# A nanobody against a bacterial DUF1249 protein

The starting design is a nanobody (VHH) that lays its CDR3 along a helix near the C-terminus of the target, a bacterial DUF1249 domain-containing protein. CDR2 meets the end of that helix, and the framework covers neighbouring loops. All structures here are computed, and every verdict on binding comes from a prediction, not a measurement.

Target: MPHRFDISRIIALLKKNPLTSKVEILTLDEIERRGFYKLRCTLISSKYKLDIKYIKTENDFLYSYQLYANRDVARWDNEPHYPNLRNYPHHYHYKENVSASEFSGEPIEDIKKVFSLVSEIIDSI

Starting design: QVQLVESGGGLVQAGDSLRLSCAASGLTLSTAITGWFRQAPGREREFVASITRKSGRTYGTDSVKGRFAISRDNAKNTMYLQMNSLKPEDTAVYYCAALELISKYSYDVYWGQGTQVTVSS

Modelled complex:
Amino acid sequence: MPHRFDISRIIALLKKNPLTSKVEILTLDEIERRGFYKLRCTLISSKYKLDIKYIKTENDFLYSYQLYANRDVARWDNEPHYPNLRNYPHHYHYKENVSASEFSGEPIEDIKKVFSLVSEIIDSI
Amino acid sequence: QVQLVESGGGLVQAGDSLRLSCAASGLTLSTAITGWFRQAPGREREFVASITRKSGRTYGTDSVKGRFAISRDNAKNTMYLQMNSLKPEDTAVYYCAALELISKYSYDVYWGQGTQVTVSS
Repeated sequence: MPHRFDISRIIALLKKNPLTSKVEILTLDEIERRGFYKLRCTLISSKYKLDIKYIKTENDFLYSYQLYANRDVARWDNEPHYPNLRNYPHHYHYKENVSASEFSGEPIEDIKKVFSLVSEIIDSI
Repeated sequence: QVQLVESGGGLVQAGDSLRLSCAASGLTLSTAITGWFRQAPGREREFVASITRKSGRTYGTDSVKGRFAISRDNAKNTMYLQMNSLKPEDTAVYYCAALELISKYSYDVYWGQGTQVTVSS
């Protein structure tokens, strides 16, 4: 569970990144301490998109950062499917592999990590 | 300190060409992902074109493909945007931007102050 969750600050951070050509709010449902959020960032080539999803309940916080074009390229999420990886439940899907990720679950911190990693992926392709 | 300085903007007529320049100091452009963005009055800033670090691969938004070409002169540490067949819809402030990786999980972002391009009918 992140210590602070502020979707408006998250959206502002996304819009200030030069890798982002467009930010769309696909879903923004908040009721009390629960929420479901889905955002889409179109990246500098318009070919690549980064879909960002958050699910907040009273006791749980799930995130997903999905980079894709015509096909999926990379995903960072914390679905509890891989208990043997370091830093469980955080993990990373790339080129059909799953590995440990160094994400904390704090959205502002992790978004900065995502964009750093995405910039490397886009530059290599 | 890092500085990006755009130049080459001005008032032109539809069909004309312009070449924008972005001179960098304190940052080596060839080690950053760099590009051009533009902002028309009352609109959000939009992506125009970009160039990758090593491969020099270029990308352009659909509305400028075939008309605008981005390039980089590493010896002069300068990026260019060649704009041909200009249309009134291209009227905007044009910004250069750079994203420089600091570490695996960290980057810095730099923006120029912009140069005005006005295309009259």

Numbering is sequential along each chain, not by an antibody scheme. Binder L101 and K104 through Y107 follow the helix from target K112 to E120, while binder R53 pairs with target E120 and D123. Binder F37, L99 and V109 gather around target P18.

## The helix face and its CDR1 edge

The first step applies T52D and Y105E to the starting design, our initial baseline. Binder T52 grazes target D123, and Y105 rests on target E102, K113 and L117. Predicted binding is reduced. D52 sits near the like charge of D123, E105 keeps only K113, and binder R53 loses its salt bridge to target E120. Repulsion and lost packing are both plausible causes.

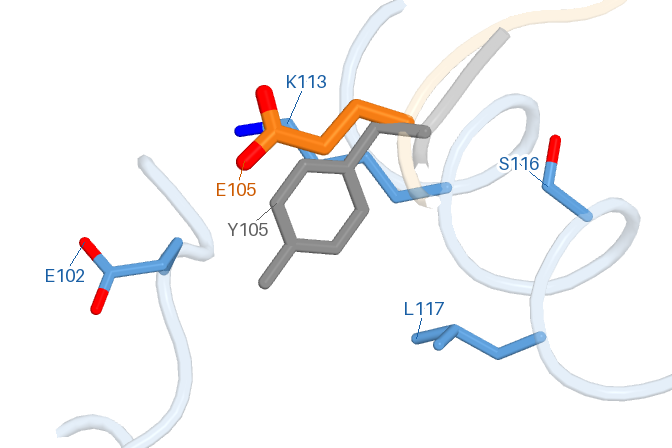
Y105E, with the old side chain gray, the new one orange, and target E102, K113, S116 and L117 blue. In every panel, a dashed line is a polar contact in that particular model; some don't hold up in repeat predictions, and the text doesn't count them.

Next come I33F and Y107P. In CDR1, I33 lies against target L19 and S119; binder Y107 hydrogen-bonds to target N17 and lies across K112, F115 and S116. The modelled interface deteriorates sharply, and the nanobody can no longer be placed reliably. With no contacts to read, one can only suspect that phenylalanine is too bulky, or that proline removes a needed ring and distorts CDR3.

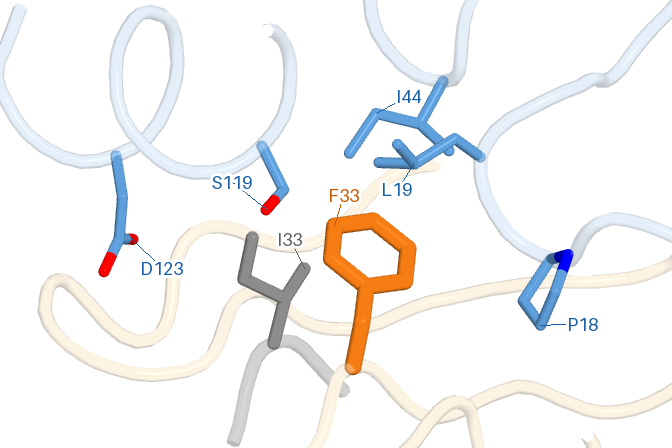
I33F beside target P18, L19, I44, S119 and D123.

I33A alone shortens the same side chain, the one against target L19 and S119. Predicted binding is improved, and this becomes the baseline. The alanine only brushes L19, but binder Y59 now reaches target S46, and binder L101 reaches S119. Less bulk here probably lets the surrounding loops settle closer.

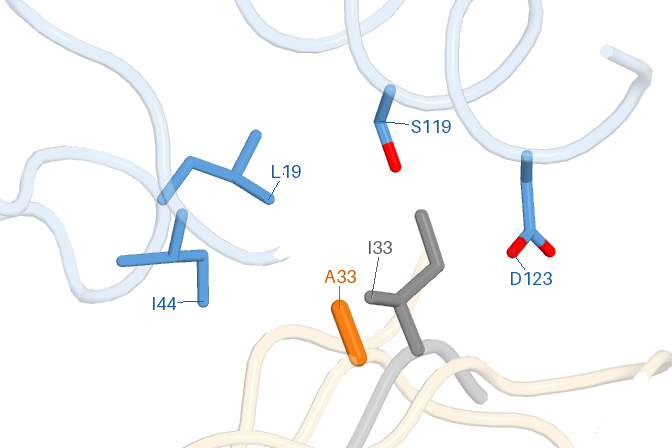
I33A beside target L19, I44, S119 and D123.

## CDR3 along the helix

The next step pairs R57K with S106D. Binder R57 skims target I122 and I125, and S106 makes a backbone hydrogen bond with target S116. The modelled interface improves, and both edits are carried forward. D106 keeps that bond and adds a salt bridge to target K112, while K57 has no stable partner and binder L101 slips off target S119. The new charge pair is the likelier explanation, though the edits are not separated.

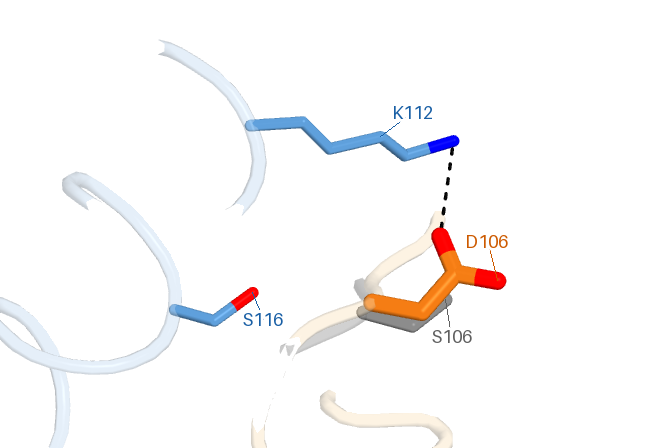
S106D with target K112 and S116.

K104G and D106G remove the lysine lying on target L117 and the aspartate paired with target K112. Predicted binding is greatly reduced. The salt bridge is gone and binder Y107 comes away from target S116, although G104 gains a backbone bond to S116 and CDR2 finds new hydrogen bonds. Besides losing side-chain contacts, a loop with two added glycines may be too flexible.

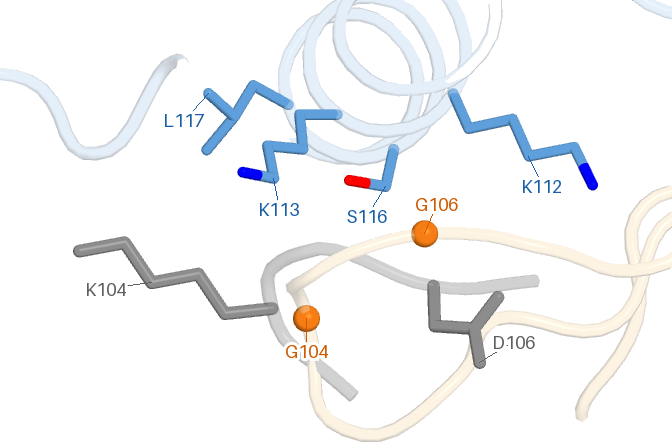
D106G and K104G with target K112, K113, S116 and L117.

Y105L and Y107F change the tyrosine on target E102, K113 and L117 and the one linking target N17 to the helix. Here the modelled interface deteriorates markedly. Both replacements keep their packing partners, but F107 has no hydroxyl for N17. That missing bond may be costly, or leucine may cover its patch less well than a ring.

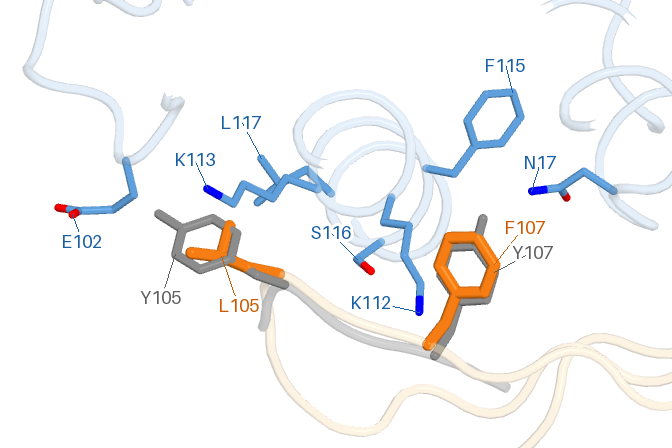
Y107F and Y105L among target N17, E102, K112, K113, F115 and L117.

K104P and D106S revisit the residues touching target L117 and K112. The result is a large reduction in predicted binding. P104 makes only glancing contact with the helix, and S106 holds the backbone bond to target S116 without the salt bridge. Since serine served at 106 in earlier baselines, proline probably shares the blame, by losing packing or constraining the loop.

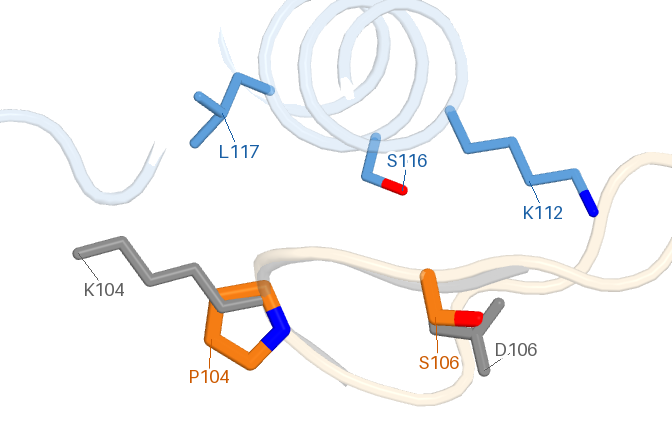
D106S and K104P with target K112, S116 and L117.

K54S and Y107I follow. Binder K54 hardly meets target D123, whereas Y107 bonds to target N17 and K112 and rests on the helix. Predicted binding is reduced. S54 gains hydrogen bonds to D123, and I107 still lies on target K112, F115 and S116, but the tyrosine's bonds are lost, as is the bond from binder D106 to S116. Hydrophobic packing seems to do only part of the job at 107.

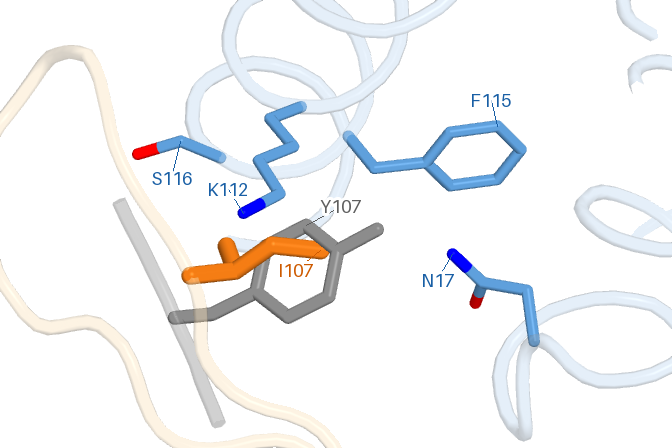
Y107I with target N17, K112, F115 and S116.

D106Y and V109I enlarge the binder's partner for target K112 and a side chain on target P18. The modelled interface deteriorates badly. Y106 retains the backbone bond to target S116 but cannot form the salt bridge, and I109 spreads onto target N17 as well as P18. The lost charge probably matters, and crowding near N17 may add to it.

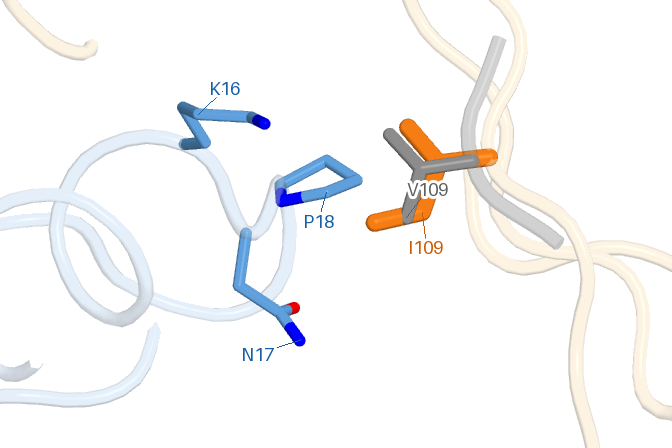
V109I beside target K16, N17 and P18.

With T52K and Y105Q we return to the threonine near target D123 and the tyrosine on target E102, K113 and L117. Predicted binding is essentially unchanged, so the baseline stays. Q105 keeps only K113, and binder K104 leaves L117. K52, however, lies along D123 and hydrogen-bonds to the backbone of target I122 and I125. Lysine suits this acidic helix end, and its gains may offset a loss at 105.

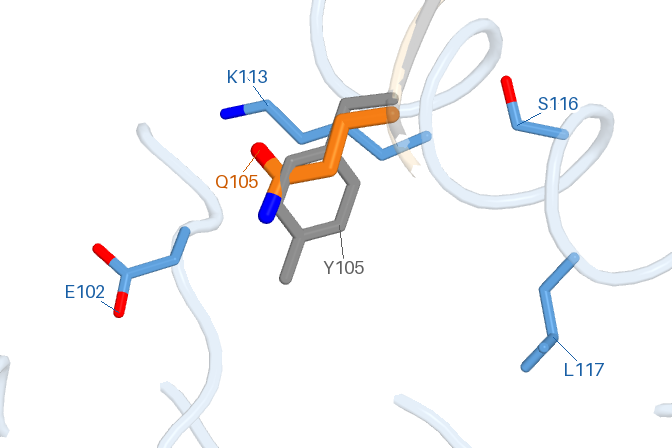
Y105Q with target E102, K113, S116 and L117.

K104R exchanges the lysine on target L117 for another long, basic residue. The modelled interface holds about level, and the edit is not kept. Arginine rests on L117 just as lysine does, suggesting that either aliphatic stem will serve.

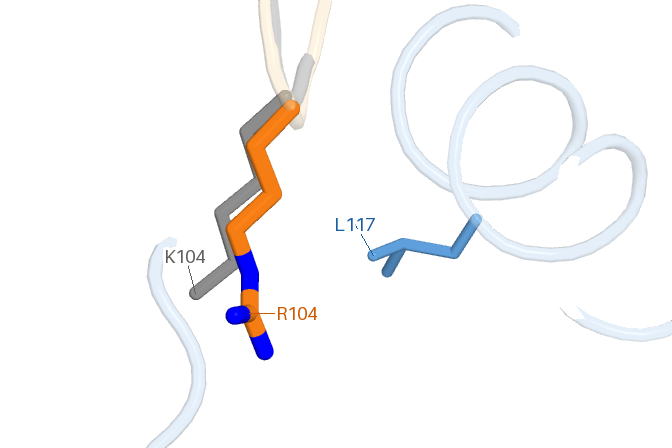
K104R next to target L117.

In the next step, L101F and Y107A, the leucine starts on target S116 and E120 and the tyrosine spans target N17 and the helix. Predicted binding is strongly reduced. F101 touches S116 and target S119, A107 scarcely reaches S116, and binder R53 lets go of target D123 as other CDR2 residues bond to it. Emptying the tyrosine's site is the likely main cost, though the larger residue at 101 could also shift the fit.

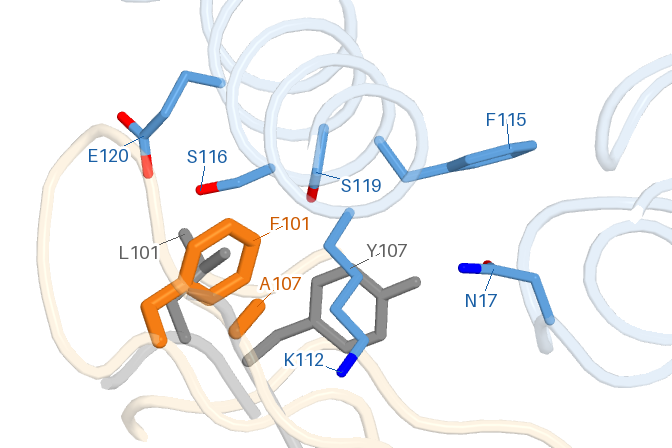
L101F and Y107A among target N17, K112, F115, S116, S119 and E120.

## The helix end and the loop around target P18

R53K and V109A alter the arginine that bridges target E120 and D123 and the valine on target P18. The modelled interface improves, and both edits join the baseline. K53 keeps the E120 salt bridge and its backbone bond and packing with D123, but gives up the D123 salt bridge. A109 still touches P18, and binder Y59 gains a hydrogen bond to target S45. The contacts do not clearly explain the gain; smaller side chains may simply seat better.

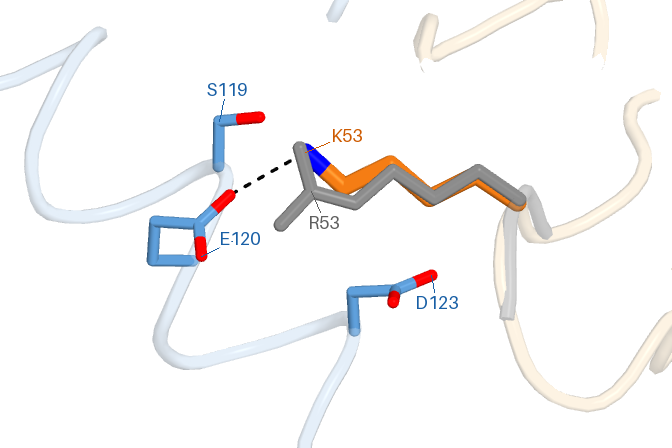
R53K with target S119, E120 and D123.

Then come A98Q and Y107F. Binder A98 is just within reach of target P18, and Y107 still joins target N17 to the helix. Predicted binding is severely reduced, with no trustworthy placement of the nanobody. Glutamine may not fit beside P18, and phenylalanine again lacks the hydroxyl for N17. Both steps containing Y107F fare very poorly, but neither tests it alone.

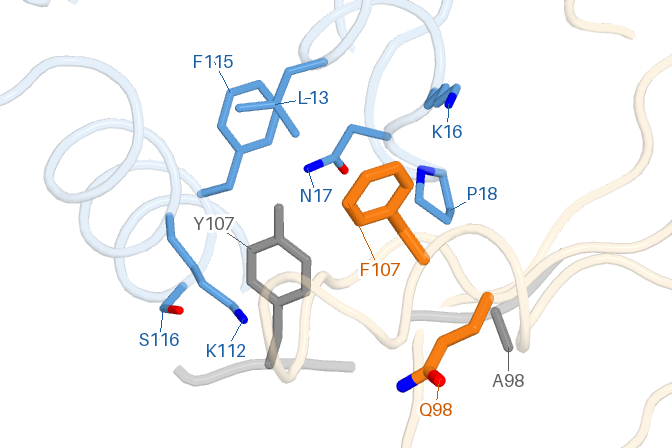
Y107F and A98Q laid onto the earlier design's pose, near target K16, N17, P18, K112 and F115.

## The patch around target K112 and K113

D106Y by itself replaces the aspartate that lies against target K112 and pairs with its charge. Predicted binding is reduced. The backbone bond to target S116 survives, but the K112 contacts go, along with the bond from binder Y59 to target S45. This supports a role for the negative charge. The loss is milder than with V109I alongside, hinting that bulk at 109 also hurts, although the baselines differ.

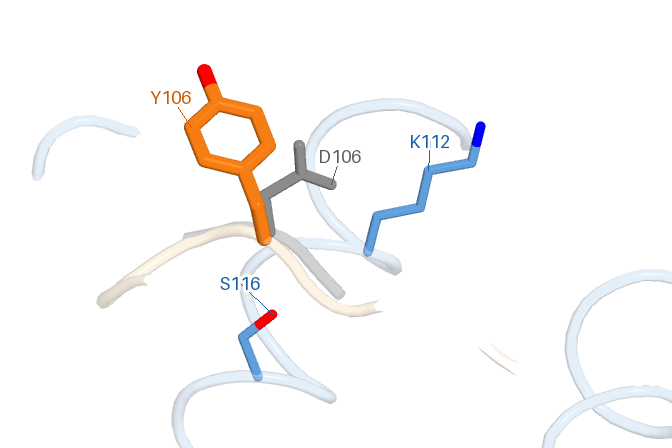
D106Y with target K112 and S116.

Y105G takes away the ring lying on target E102, K113 and L117. The modelled interface deteriorates steeply. Glycine only skims the helix, binder K104 loses target L117, and binder Y59 loses its bond to target S45. The tyrosine appears both to cover this patch and to support its neighbour.

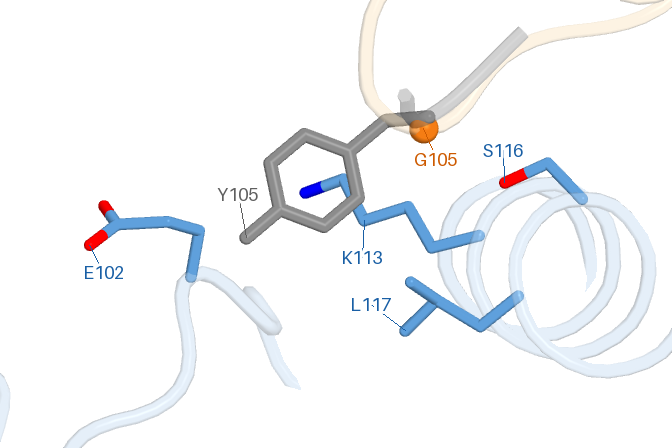
Y105G with target E102, K113, S116 and L117.

## The interface as a whole

The best design carries I33A, R53K, R57K, S106D and V109A. Its predicted binding is greatly improved over the start, and its interface is modelled with confidence.

Final design: QVQLVESGGGLVQAGDSLRLSCAASGLTLSTAATGWFRQAPGREREFVASITKKSGKTYGTDSVKGRFAISRDNAKNTMYLQMNSLKPEDTAVYYCAALELISKYDYDAYWGQGTQVTVSS

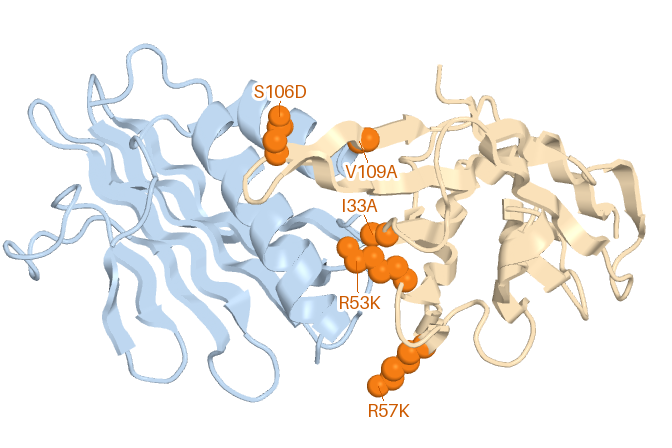
The final complex, with the target pale blue, the binder pale orange, and side chains that differ from the start as orange spheres.

The predictions favor a binder anchored by CDR3 on the target helix. That means tyrosine at 107 to pack there and reach target N17, aspartate at 106 opposite target K112, tyrosine at 105 over target E102, K113 and L117, and lysine or arginine at 104. Of these, single edits show a cost for replacing 105 and 106, while the case for 107 rests on consistent losses in paired edits.

Around that core, they favor a basic residue at 53 facing target E120 and D123, alanine at 33, and probably small residues at 98 and 109 beside target P18. Binder F37 and L99 on P18, F47 and Y59 on the loop around target I44, and E44 paired with target K15 complete the modelled surface, though they are never varied. The predictions argue against glycine or proline in the stretch from 104 to 107 and, less certainly, against an acid near target D123 or extra bulk beside target P18 and L19.